# Reading the interface between a minibinder and a DsrE family protein

The surface this binder covers on its target, a DsrE family protein, centers on a helix where leucine and alanine side chains sit among charged ones. Nearby, a loop presents a proline, and a group of aspartates forms an acidic edge. The 93-residue minibinder lays its second and third helices across this surface.

Target sequence: MKRKVGRRGGIAALAAMGAVTPAAAQVSGPREKVVYHLNQPGGEEFAFYRQFLVNVANHLTVLTPGQFDFRVVMHGPGVNLLRIAAKHDPQVAARIDELKLAGVRFEICRITLRNSNIRIEELYDAGEDDLVPSGVGQLGRLQWDGFAYIKI

Starting binder sequence: SMTLKELVALLLAKLQAKRRAMGGSGSAEAKNTDSQIELSQKYQIALPNMEAIRASAPESEESPEEVARQASRQDRAHAKLTEFVKEQLRLLQ

Predicted starting complex, target first:
Amino acid sequence: MKRKVGRRGGIAALAAMGAVTPAAAQVSGPREKVVYHLNQPGGEEFAFYRQFLVNVANHLTVLTPGQFDFRVVMHGPGVNLLRIAAKHDPQVAARIDELKLAGVRFEICRITLRNSNIRIEELYDAGEDDLVPSGVGQLGRLQWDGFAYIKI
Amino acid sequence: SMTLKELVALLLAKLQAKRRAMGGSGSAEAKNTDSQIELSQKYQIALPNMEAIRASAPESEESPEEVARQASRQDRAHAKLTEFVKEQLRLLQ
Repeated sequence: MKRKVGRRGGIAALAAMGAVTPAAAQVSGPREKVVYHLNQPGGEEFAFYRQFLVNVANHLTVLTPGQFDFRVVMHGPGVNLLRIAAKHDPQVAARIDELKLAGVRFEICRITLRNSNIRIEELYDAGEDDLVPSGVGQLGRLQWDGFAYIKI
Repeated sequence: SMTLKELVALLLAKLQAKRRAMGGSGSAEAKNTDSQIELSQKYQIALPNMEAIRASAPESEESPEEVARQASRQDRAHAKLTEFVKEQLRLLQ
């Protein structure tokens, strides 16, 4: 289909009434739920953050598209991925955009912002709906909800 | 206007042309261009998967409000990535 749907830019399967088109019946395996814990600084020239983002992207390459729920929970120094690295390095920002387009959610500890006097506007592409009450609390809740925990 | 897929293909073609014009040098500029080519090739491979993810039905566990927020995040990410690729194209001028 030449036209991409704007907000839902994927190619929608079109089924005519009374004619069952099999394209919409693509069944995938169970949804893989993963939470990545990010609480570290980025290192020299943001090397750790670049490695972190590459590892998350590589993990996606071995999964069926759309069959995952990945969260990156940032607290403590980990918020500097968005406050510093993405603001200084357009390639870091582009990698984050790639992961967000793929459906990865970047969640930010509200307590960290409060305790460090950080305004949400200082963070790359962040809004109120990206805040969680507590980064550590969110990690615990997600694991209770069946998310596998990964610390890179 | 060009789609993100078309922009990535154009960016890759221009980077490859630039790299060929340098020859077989191991210079810092050649290594940087090689890195940019590698990144662009990864985007070209990944874009069909990203489009499939945007088209995926949401899980029934999510509220309608959360489904809408996720769609908005993905639309915004698509726009930002598009602008990044356009900027890389401008820098090659």

All structures and binding effects described here are computed, and none comes from an experiment. Each variant is compared with its parent, the best design up to that point. Mutations always refer to the binder.

## Helix 3, from the central helix to the acidic edge

A77L seems to diminish predicted affinity. In the parent, Ala77 on helix 3 rests against the target's Asp97, Lys100 and Leu101. Leucine touches the same residues, but the binder shifts. New contacts form elsewhere while others disappear, including a hydrogen bond from binder Gln70 to the backbone of target Gly103. The larger side chain may lack room at this close approach, and Ala77 stays.

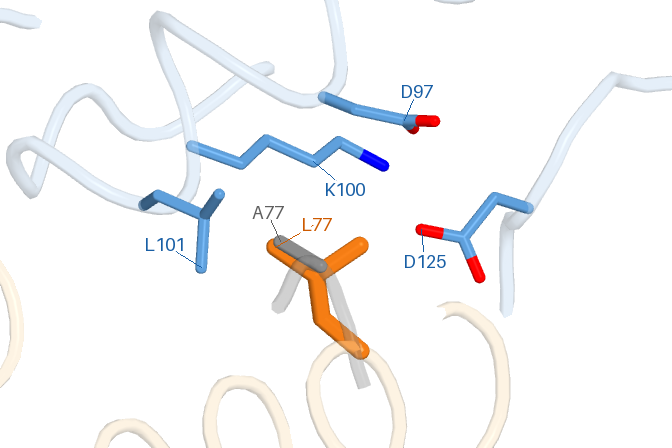
A77L, with the old side chain in gray, the new one in orange, and target residues Asp97, Lys100, Leu101 and Asp125 in blue. Each close-up shows one of several predicted models, with close polar atoms joined by dashes; a bond that most other predictions lack is treated as absent in the text.

With R69K, predicted binding holds steady. The binder's Arg69 lies against target Asp129, which the shorter lysine hardly reaches. The pose moves, and a salt bridge from binder Glu66 to target Arg105 is lost, suggesting that neither contact is essential. The parent is kept.

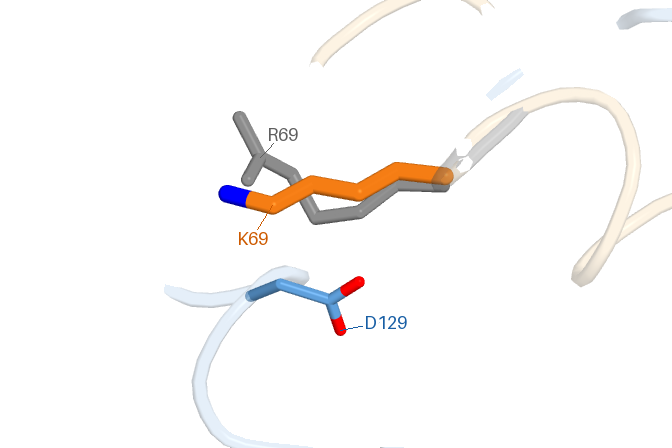
R69K beside the target's Asp129.

Against the parent, K80E is predicted to lose heavily on binding. Lys80, further along helix 3, lies against the target's Asp97 and Asp125. Glutamate would put a negative charge between those acids, so repulsion is a likely cause, although the variant yields no reliable pose to inspect.

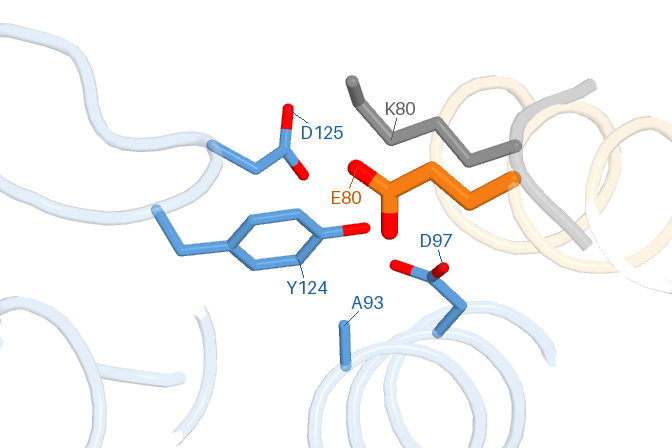
K80E laid onto the parent's pose, with target Ala93, Asp97, Tyr124 and Asp125.

Once K80Y is introduced, the design is expected to bind more weakly. It adopts a different pose, in which Tyr80 meets target Val5 and Ala94 instead of the aspartates. A neutral aromatic ring apparently cannot replace a positive charge in holding this part of the helix in place.

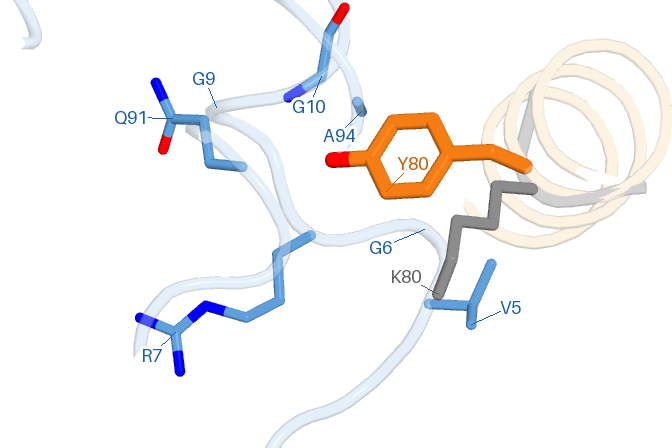
K80Y with the parent laid onto the new pose, near target residues including Val5, Gln91 and Ala94.

Q74S looks very damaging to modelled binding. The binder's Gln74 both leans on target Leu101 and hydrogen bonds to its backbone. Serine can also form hydrogen bonds, but it is probably too short to span this gap. That remains an inference, since the variant cannot be placed on the target with confidence.

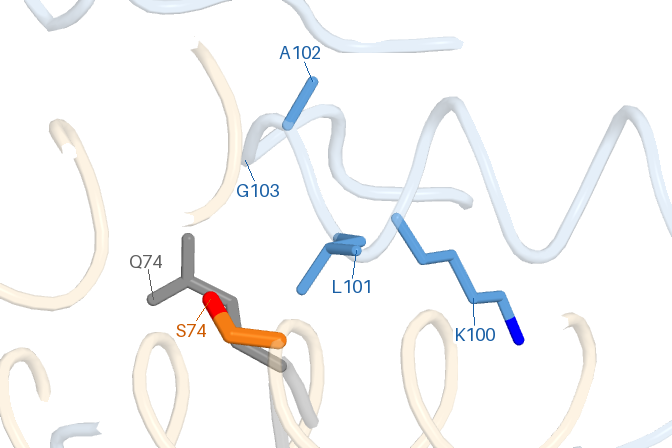
Q74S laid onto the parent's pose, with target Lys100, Leu101, Ala102 and Gly103.

For D75R, the prediction is that binding holds. Asp75 only grazes the target's Arg7 and Arg8, and arginine finds no lasting partner as the pose shifts. Even a charge reversal is tolerated, presumably because this helix 3 position contributes so little. The starting design remains the parent.

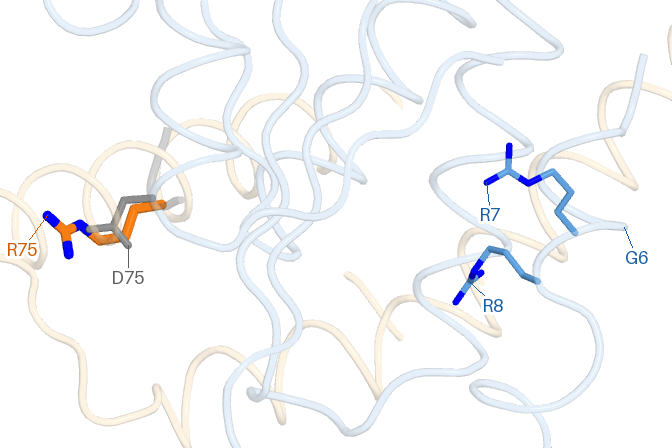
D75R near target Gly6, Arg7 and Arg8.

## Along the target helix from Pro90 to Leu101

Q36L appears to enhance predicted affinity. Gln36, on the binder's helix 2, has no stable contact with the target, whereas leucine settles against target Gln91. The pose adjusts: binder Asn32 and Ser35 gain hydrogen bonds to Gln91, and binder Leu81 reaches target Leu101. Leucine favors helices and can cover the nonpolar stem of a glutamine, so the benefit may combine direct packing with better placement of its neighbors. Q36L is carried forward.

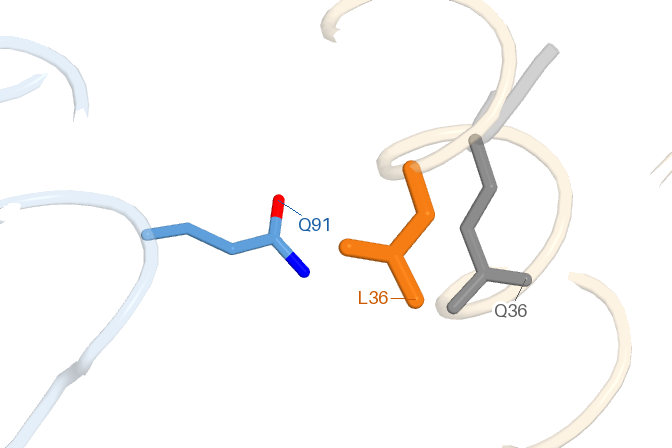
Q36L beside the target's Gln91.

With L81D, computed binding weakens sharply. In the new parent, Leu81 on helix 3 nestles among target Ala94, Asp97, Glu98 and Leu101. Aspartate removes that hydrophobic surface and would bring a negative charge next to acidic side chains. Either could explain the loss, and no dependable pose emerges to tell them apart.

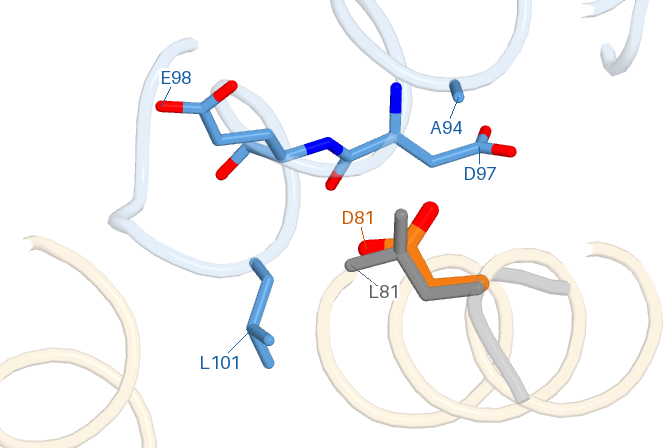
L81D laid onto the parent's pose, with target Ala94, Asp97, Glu98 and Leu101.

Compared with the parent, F84A loses by a wide margin on predicted binding. Phe84, a turn beyond Leu81, covers the target's Pro90, Gln91 and Ala94, while alanine keeps no consistent contact. The binder shifts, and its Ser35 loses the hydrogen bond to target Gln91. The broad ring probably supplies packing that a methyl group cannot.

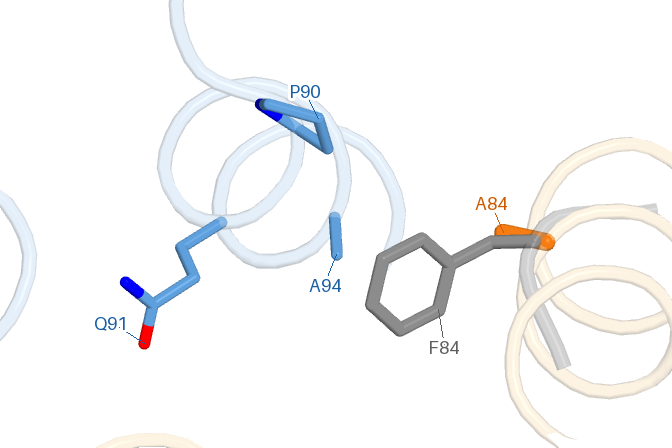
F84A with target Pro90, Gln91 and Ala94.

## The far end of helix 2

Once E59N is introduced, the design becomes a much weaker binder in the prediction. Glu59 has no persistent target contact, and asparagine only brushes target Arg31 and Asp69. In the shifted pose, binder Lys80 gains a salt bridge to target Asp125, while binder Leu39 and Phe84 lose touch with target Arg95 and Gln91, respectively. These mixed changes do not readily explain so large a drop. Glu59 stays.

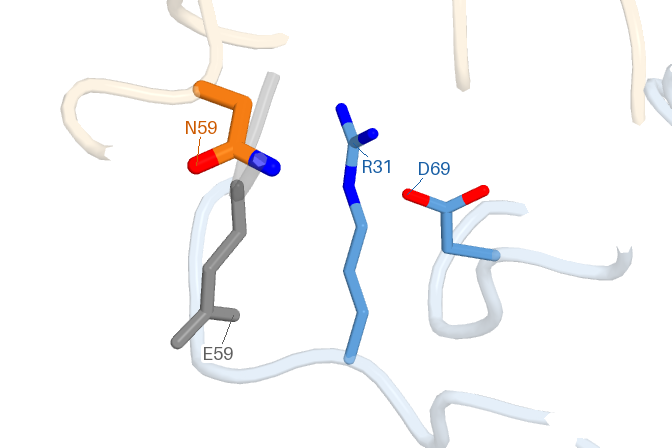
E59N with the parent laid onto the new pose, showing target Arg31 and Asp69.

## Helix 3 beside Asp97 and Leu101

K80R looks like a large help to predicted binding. Lysine touches target Asp97 and Asp125 without forming a salt bridge in the parent. Arginine keeps those contacts, forms a salt bridge with Asp125 and also lies against target Tyr124. Its longer reach and flat guanidinium group, with several hydrogen bond donors, plausibly suit this acidic site, which fits the poorer results for glutamate and tyrosine.

The pose shifts too, so the gain may not all be local. Among other changes, binder Glu38 gains a salt bridge to target Arg95, and binder Met50 loses contact with target Glu98. The parent is now Q36L/K80R.

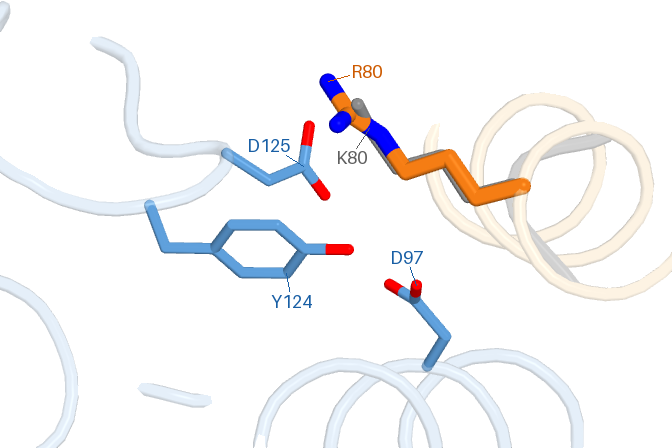
K80R with target Asp97, Tyr124 and Asp125.

In the case of H78G, modelled binding holds. His78 rests on target Leu101, and glycine retains only a trace of that contact. Other binder residues, including Ala77 and Leu81, also cover Leu101, which may make the histidine dispensable. The mutation is not carried forward.

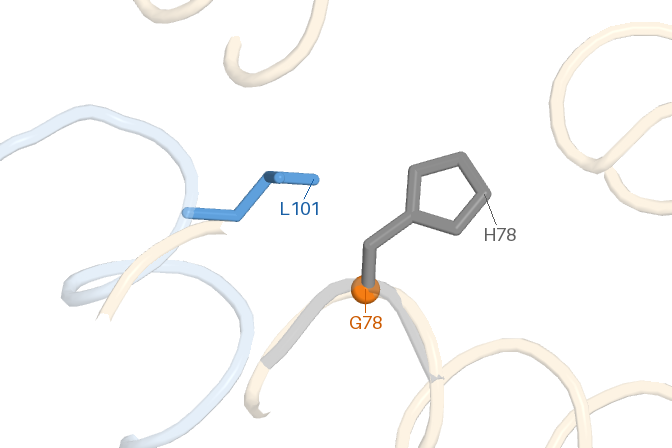
H78G beside the target's Leu101.

## Helix 2 across Glu98 to Ala102

Y43I seems to raise computed affinity. Tyr43 contacts target Glu98 through packing and a backbone hydrogen bond, and isoleucine keeps just the packing. A smaller aliphatic side chain may fit more comfortably here, but the contacts alone do not account for the gain. Y43I joins the parent.

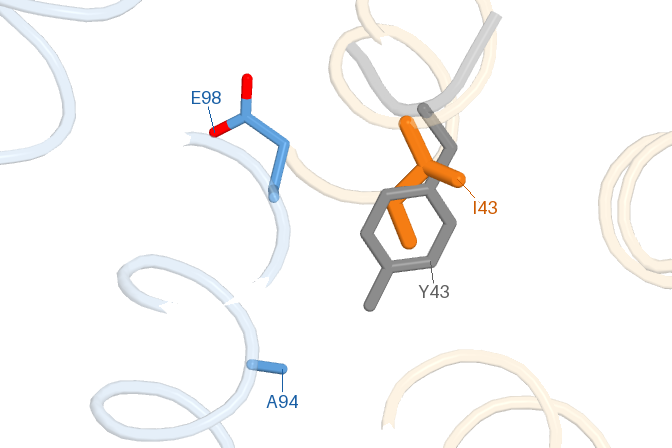
Y43I with target Ala94 and Glu98.

With I53V, predicted binding is about the same. In this parent, Ile53 only skims target Gly66, Ala102 and Gly103, and valine still skims the first two. Trimming a carbon from such a marginal contact appears to cost little, and Ile53 is retained.

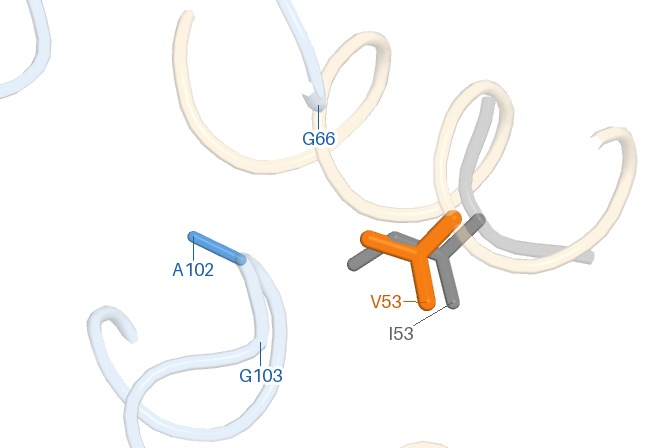
I53V near target Gly66, Ala102 and Gly103.

Against the parent, L47M likely ties on predicted binding. Leu47 sits against target Leu101, while the more flexible methionine makes only glancing contact. As at binder position 78, loosening one of several contacts around Leu101 seems tolerable. The parent is unchanged.

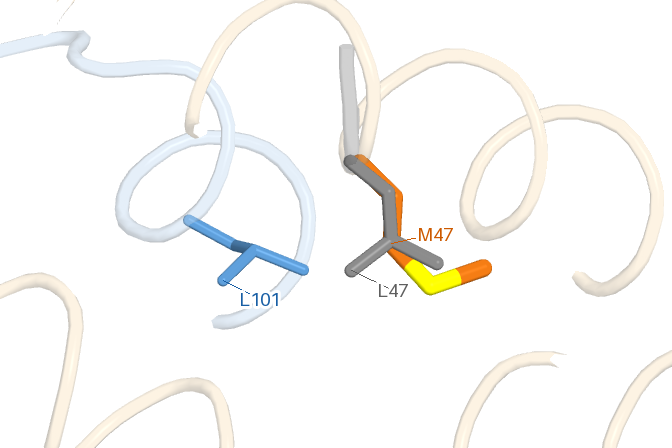
L47M beside the target's Leu101.

## The interface as a whole

The best design overall is Q36L/Y43I/K80R. It is predicted to bind far better than the starting design, and its interface is modelled with confidence.

Final binder sequence: SMTLKELVALLLAKLQAKRRAMGGSGSAEAKNTDSLIELSQKIQIALPNMEAIRASAPESEESPEEVARQASRQDRAHARLTEFVKEQLRLLQ

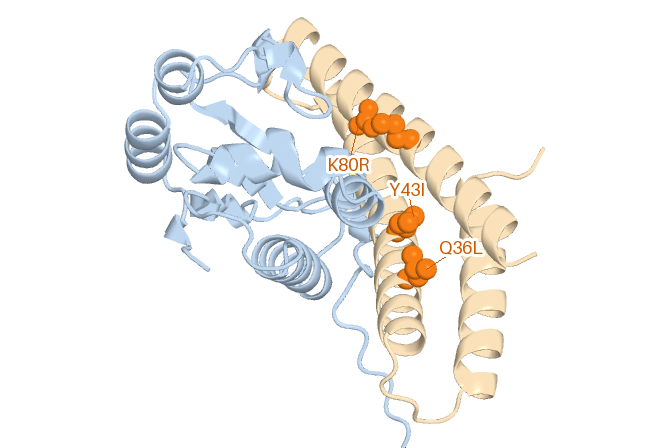
The final complex, with the target in pale blue, the binder in pale orange and the Q36L/Y43I/K80R side chains as orange spheres.

The predictions favor a binder that matches helix 3 closely to the target's central helix and acidic edge. Arginine is the best residue tried at binder position 80, where it ends up forming salt bridges with target Asp97 and Asp125 and a hydrogen bond with Tyr124. Binder Leu81 and Phe84 supply hydrophobic bulk, Gln74 has the length to reach the backbone of target Leu101, and position 77 does better with a small alanine than with leucine.

On helix 2, the predictions favor aliphatic side chains: leucine at 36 against target Gln91, and isoleucine at 43 against target Glu98. Binder positions 47, 53, 69, 75 and 78 each tolerate the one substitution tried.

The changes they argue against are an acid at 80 or 81, tyrosine at 80, extra bulk at 77 and a short side chain at 74 or 84. They also favor glutamate over asparagine at 59, even though no steady contact with the target explains why.